# A minibinder against the helical face of Armadillo repeat-containing protein 8

The binder covers a mostly helical surface near the start of the target chain, a segment of Armadillo repeat-containing protein 8. Small and aliphatic side chains fill the middle of this surface, while polar and charged ones line its edges. The starting design is a 94-residue minibinder that meets it mainly through its second and third helices.

Target sequence: MSLQVLNLLVNALTHDEANVRTAACICLKTVSRSIKNLSAGYFMNERIVIPLVRLLSDLCTSVQVAALGAISNIVVDFTPNKSTIIQCGGIKELVHLTKSMDSSLRLNAVWSLRNMIFLADKMCKEAIFMELTASSVATLICDPEPSCRIL

Starting binder sequence: MEEILRIDFKNGKASYENPPSEDYLYSVDFESLQEFAQLFADEDPDQIFASAVLIEKLLENSPFSEVDKFIFIGKDGKEYSYTREELKELAKKL

Predicted complex (target, then binder):
């Protein structure tokens, strides 16, 4: 992915209109499936992850759901993005959303946490489990499923 | 003549019919559309709606602000034709 396209997507994540933020998340979810774009991980690590985590507290539910979809893709089997999510408070946001009254938010938040745990190192797993224990939401994602994300 | 921006996700290419000048085909914005078309070349037709909304909004204040029609071609080969106003109405449903 060129710098020009990345800049357009990143700028759309902070657009004033919720439908543009939603569309940006959907497009980032799709682009993140490419191995070529994953290999540019340094560039995507900070510029993509931080705005996406901020969108987890967006006023619009459609933006939140779309952001969860993008986050779940960018963290699977990619340690630098997992580290950034932890550092910017993303685990707290994900765990909070697992308690949402909205079923789409709950499901997508659980899926994102599962992908965070998949192939995670010990420190990442401990950070997730500490937050889950504090929130009393220990039952759904405490046992990582290494086979659930088929390589 | 009607200015038409065509984004073909099936074949991974963009074209601009009846541009105000040939210079528009070498713009940074048009190069970005070429890359968007290539990035989504294997994507599900349901992705086209999100891409169309994003593309219209990104181009709203660009050299392409006077484009009359947007044509998106999905992986299934179906054409989705929108005026700028139609895209704005559809975007409210996201």

All structures and binding outcomes here are computed predictions, with no affinity measurements behind them. Every mutation is in the binder, and each variant is compared with its parent, the best design up to that point.

## The two contact helices

The first variant is E35->K + F40->Y + A50->V. In helix 2, E35 hydrogen-bonds to target S2 and lies against M1 and V5, while F40 covers target C27, T30 and V31. A50, in helix 3, sits against target A23 and I26. Predicted affinity decreases sharply, and no reliable binding arrangement emerges. Charge reversal, a buried hydroxyl or added bulk could each be responsible.

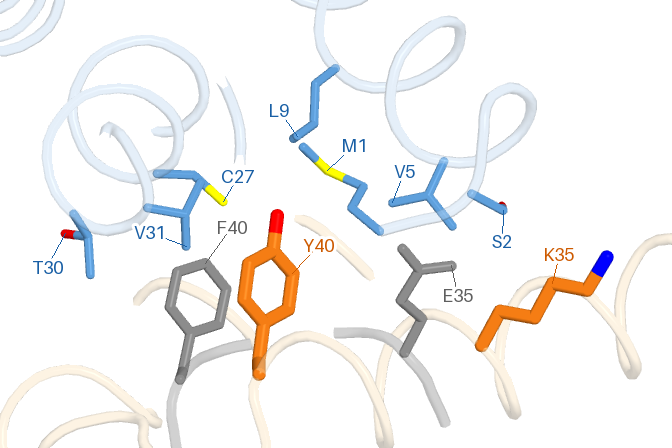
Binder mutations F40->Y and E35->K are shown near target S2, V5, C27 and V31, with old side chains gray, new ones orange and target residues blue. Dashes in these pictures mark polar contacts in a single prediction; the discussion ignores those that don't recur across predictions.

V53->D replaces a helix 3 valine that rests on target A23. The modelled interface deteriorates severely, leaving the binder without a dependable placement. The likely cause is the cost of stripping water from a carboxylate next to an alanine, which offers nothing to pair with the charge.

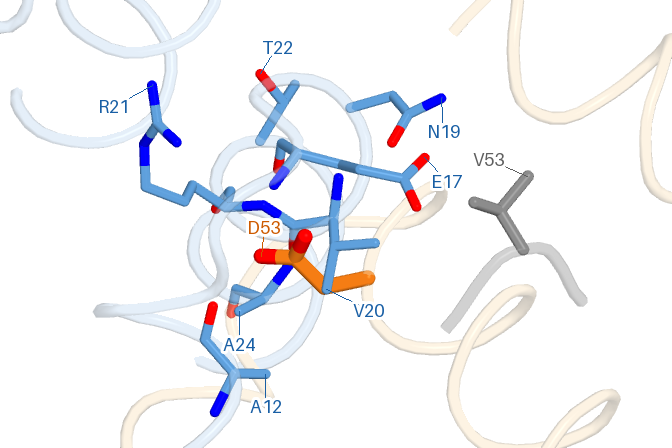
Binder mutation V53->D is shown with target E17, N19, V20 and T22.

In L39->F + L54->W + K57->L, the original leucines touch target M1 and C27, respectively. K57 forms a salt bridge with target E17 and lies along V20. This variant is predicted to bind much more weakly, with no convincing pose. The aromatic rings may crowd the interface and leucine cannot form the salt bridge, but these effects are not separated here.

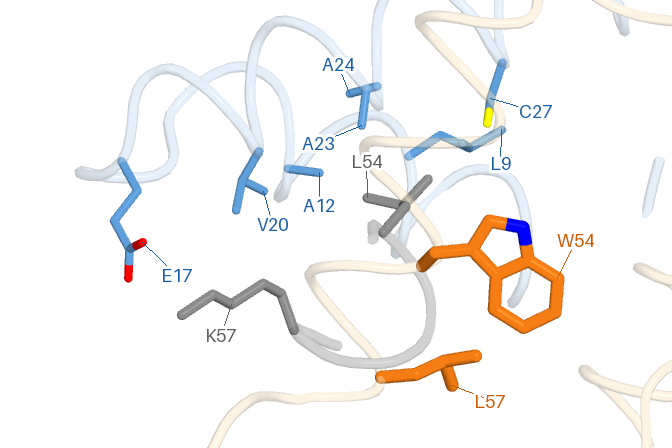
Binder mutations L54->W and K57->L are shown with target E17, V20, A24 and C27.

## Helix 1 and the helix 3 edge

Y26->K changes a helix 1 tyrosine that has no persistent contact with the target. Predicted affinity increases greatly, and this variant becomes the parent. The lysine makes no lasting target contact either. Elsewhere, binder F40 now reaches target L9, and the binder's loop residue D42 gains a hydrogen bond to target T30 and a salt bridge with R33. An indirect effect on the binder's fold or seating is plausible, though the contacts do not show how it would arise.

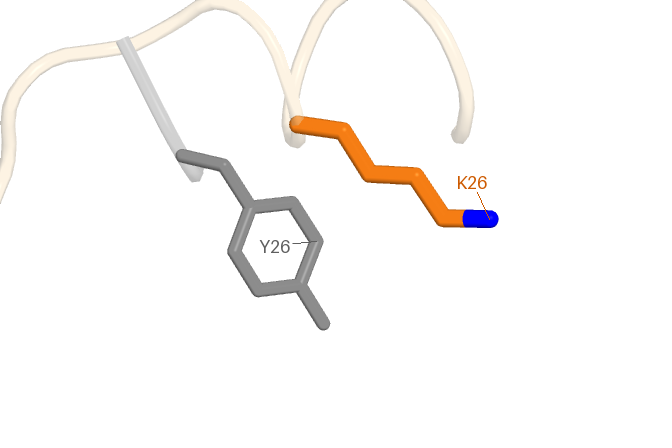
Binder mutation Y26->K is shown, with no target residue near enough to draw.

K57->L now appears alone, replacing the lysine that pairs with target E17 and leans on V20. The predicted effect is strongly negative, and the binder cannot be placed with confidence. Leucine could in principle still pack against valine, so losing the charged partner for E17 is the likelier explanation. This mutation may have been enough to account for the earlier triple variant's result.

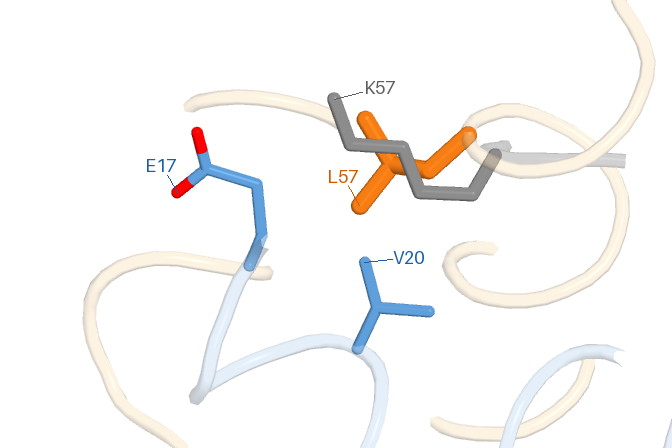
Binder mutation K57->L is shown beside target E17 and V20.

## The central patch and the helix 2 edge

E35->M + F40->Y + L54->Q alters the glutamate at target S2, the phenylalanine on target L9, C27 and V31, and the leucine on target A24 and C27. The modelled interface deteriorates badly and has no well-defined geometry. The variant removes a hydrogen-bonding group from the edge and adds polar groups to the nonpolar center, either of which could be costly.

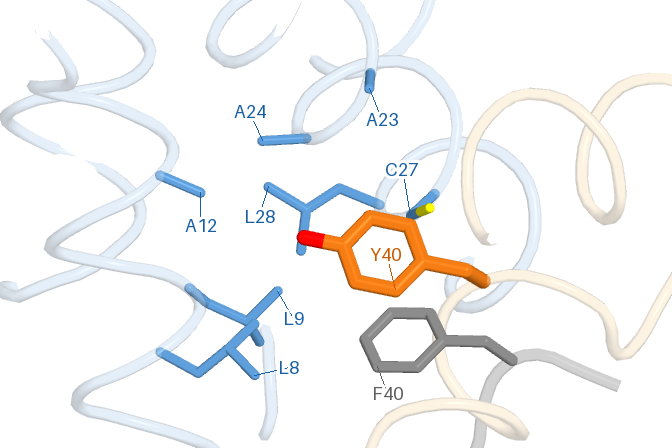
Binder mutation F40->Y is shown among target L8, L9, A24 and C27.

The next variant is D29->F + E35->S + A50->K. D29 only grazes target Q4, E35 bonds to target S2, and A50 fits against target A23 and I26. Predicted affinity decreases steeply, with no trustworthy pose. Serine may be too short to replace the glutamate and lysine too large for the alanine's space, but neither can be singled out.

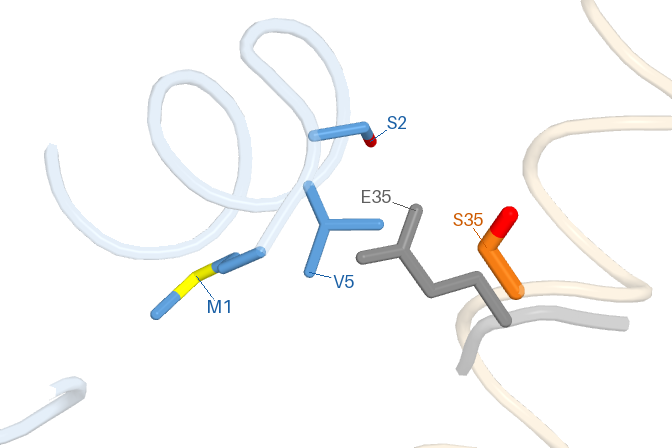
Binder mutation E35->S is shown near target M1, S2 and V5.

## Around target R33 and V5

Q47->E changes a helix 3 glutamine that touches target I26 and T30 and hydrogen-bonds to the latter. Predicted affinity is essentially unchanged, so the parent stays. The glutamate keeps the packing and trades the hydrogen bond for a salt bridge with target R33. Binder A41 and E43 also gain contact with R33, while binder D42 loses its salt bridge and its packing on T30. The arginine seems to exchange partners with no net benefit.

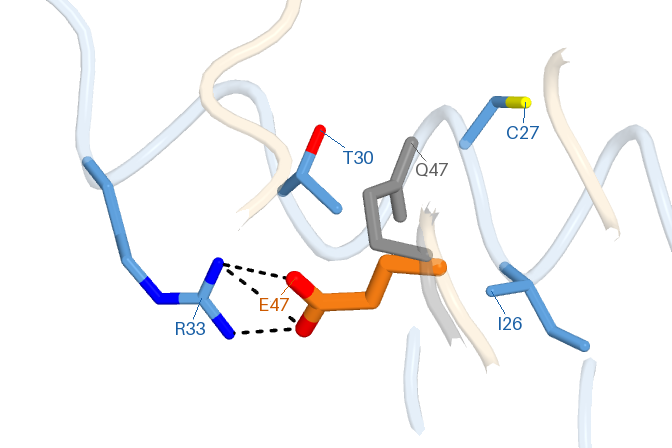
Binder mutation Q47->E is shown with target I26, T30 and R33.

F36->I replaces a helix 2 phenylalanine that, in this parent, merely brushes target L8. The predicted effect is positive, and the mutation is carried forward. Isoleucine packs against target V5, although binder Q47 loses its contact with target I26. A compact, branched side chain probably fits this spot better than the ring does.

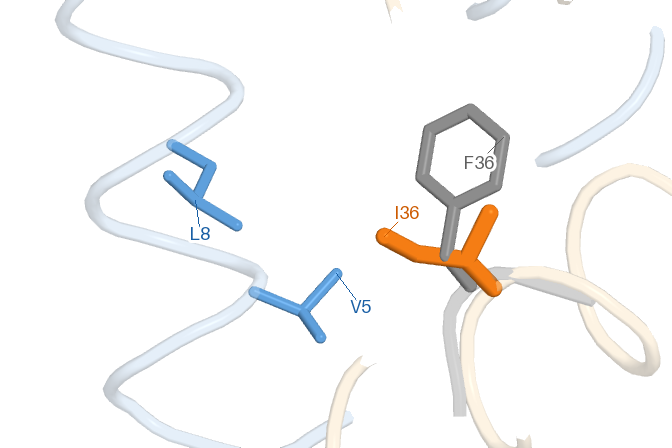
Binder mutation F36->I is shown next to target V5 and L8.

## The rim near target Q4 and N19

D29->T + E35->L + K92->I combines two marginal positions with a closely engaged one. D29 and helix 4 residue K92 hardly reach target Q4 and N19, respectively, whereas E35 hydrogen-bonds to target S2, including its backbone. The variant is predicted to bind far more weakly, and its position on the target is uncertain. Losing the glutamate's hydrogen bonds is the natural suspect, although the other mutations may contribute.

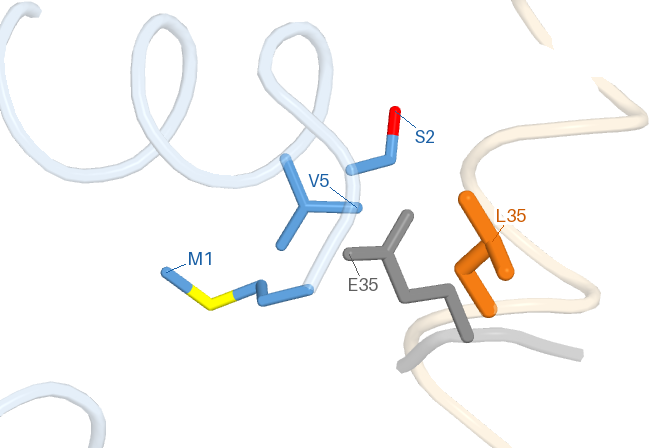
Binder mutation E35->L is shown with target M1, S2 and V5.

D29->E + S51->G + K92->Y changes residues that only skim target Q4, C27 and N19, respectively. Predicted affinity decreases substantially. E29 holds no steady contact, G51 still skims target C27, and Y92 grazes target E17 and N19. Binder F40, E43 and Q47 gain packing on target T30 as D42 loses it, and binder L94 leaves target T22. These small shifts do not explain so large a drop, though glycine may destabilize helix 3.

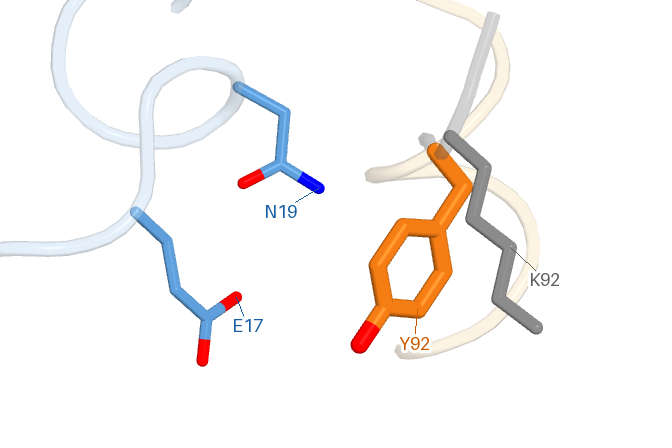
Binder mutation K92->Y is shown near target E17 and N19.

## The nonpolar face from target V5 to C27

In S32->L + L54->V + L58->Y, the serine in helix 2 starts with a hydrogen bond to target Q4. In helix 3, L54 touches target A24 and C27, and L58 touches target L8. The modelled interface improves, and all three mutations pass into the new parent.

L32 packs on target Q4 and V5, V54 meets target L8, A12, A23 and C27, and Y58 stays on L8. Binder L39 also gains target V5, while binder E35 loses M1. Leucine may cover V5 more fully and the shorter valine may let helix 3 sit closer, but the credit belongs to the set.

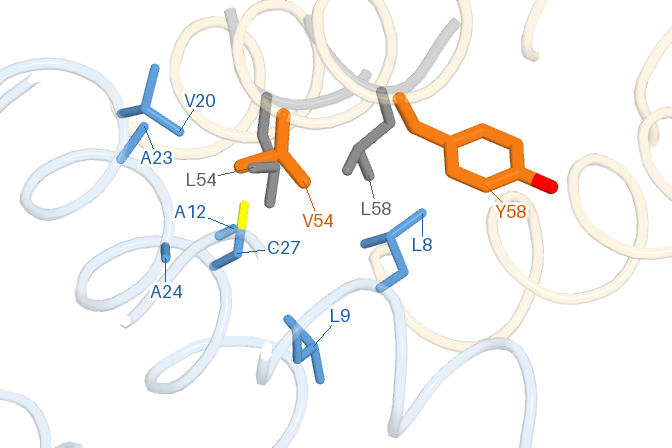
Binder mutations L54->V and L58->Y are shown with target L8, A12, A23 and C27.

E35->L + F40->M + L94->Q replaces the glutamate at target S2, the ring on target L9, C27 and V31, and the terminal leucine on target N19, T22 and A23. The predicted effect is heavily negative, and no credible complex forms in the model. Lost hydrogen bonds, a more flexible central side chain and a polar terminal residue are all possible causes.

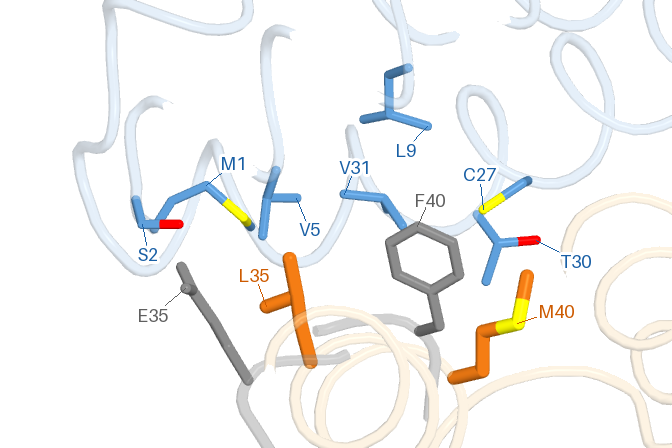
Binder mutations F40->M and E35->L are shown with target S2, V5, L9, C27 and V31.

L32->A + F40->L + A91->M changes the leucine on target Q4 and V5, the same central ring, and a helix 4 alanine that forms a backbone hydrogen bond with target N19. The variant is predicted to bind much more weakly and has no reliable pose. Shrinking two packing residues could leave gaps, although the methionine's role is unresolved.

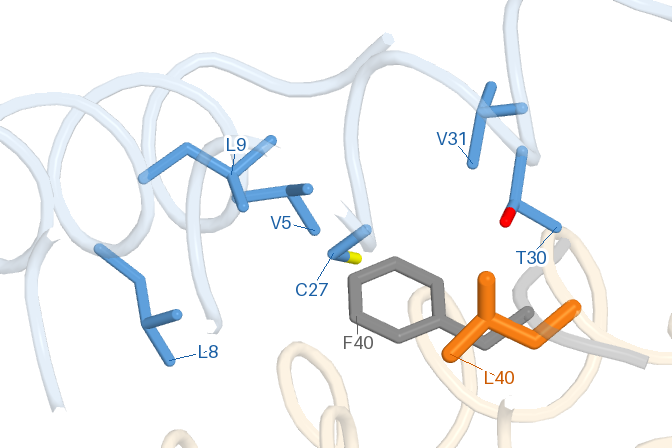
Binder mutation F40->L is shown among target L9, C27, T30 and V31.

## The alanines facing target N19 and A23

A91->Q lengthens the residue that has the backbone hydrogen bond with target N19. Predicted affinity stays about level, and the parent is retained. Glutamine hydrogen-bonds to N19 and packs against it. This edge seems to have room for a longer polar side chain, but the bond may gain little over one to water.

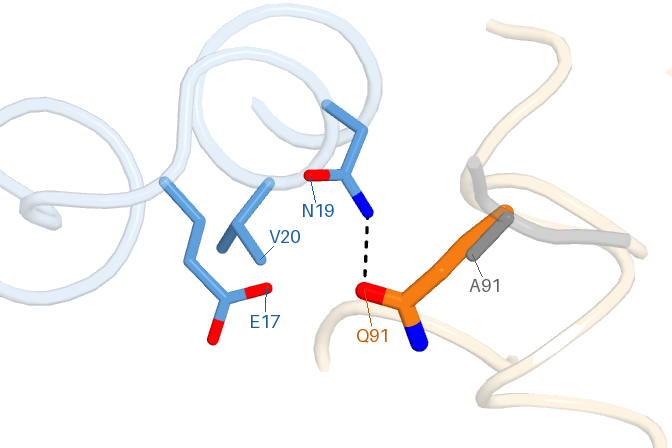
Binder mutation A91->Q is shown with target E17, N19 and V20.

A50->K, on its own, replaces the alanine nestled against target A23 and I26. The modelled interface deteriorates markedly. The binder shifts, and the lysine lies against target F129 instead. Binder E35 loses its bond to the backbone of target S2, L39 leaves target V5, and F40 leaves target L9. The original site probably cannot hold a long, charged side chain, which also fits the earlier variant containing this mutation.

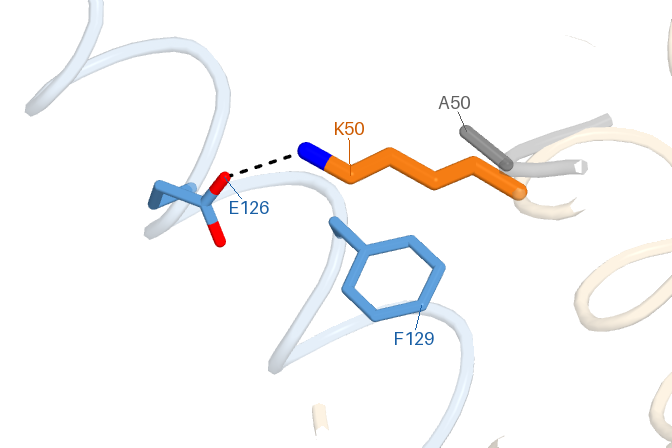
Binder mutation A50->K is shown near target E126 and F129.

## The complete interface

The best design carries Y26->K + S32->L + F36->I + L54->V + L58->Y. It is predicted to bind far more tightly than the starting design, and its interface is modelled with confidence.

Final binder sequence: MEEILRIDFKNGKASYENPPSEDYLKSVDFELLQEIAQLFADEDPDQIFASAVVIEKYLENSPFSEVDKFIFIGKDGKEYSYTREELKELAKKL

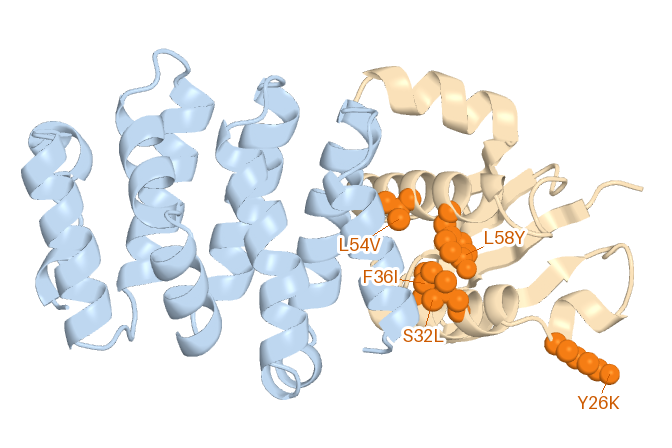
The whole final complex is shown with the target pale blue, the binder pale orange and the side chains that differ from the start as orange spheres.

The predictions favor a closely fitted nonpolar center. On helix 3, that means small A50 against target A23 and I26, V53 on A23, and V54 between L8 and C27, with Y58 covering L8. On helix 2, L32 and L39 cover target V5, F40 spans L9, C27 and V31, and isoleucine is preferred to phenylalanine at position 36. Binder L94 adds packing around target T22.

At the edges, they favor polar partners: binder K57 for target E17, E35 for S2, and D42 for T30 and R33. Every variant that replaces E35 or F40 fares much worse, though neither is ever changed alone. Binder positions 47 and 91 tolerate the polar replacements tried, and lysine is favored at position 26, away from the target.

The clearest things to avoid, according to the predictions, are aspartate at binder position 53, lysine at position 50 and leucine in place of K57. Together they argue for keeping charge off the patch around target A23 while preserving the salt bridge beside it.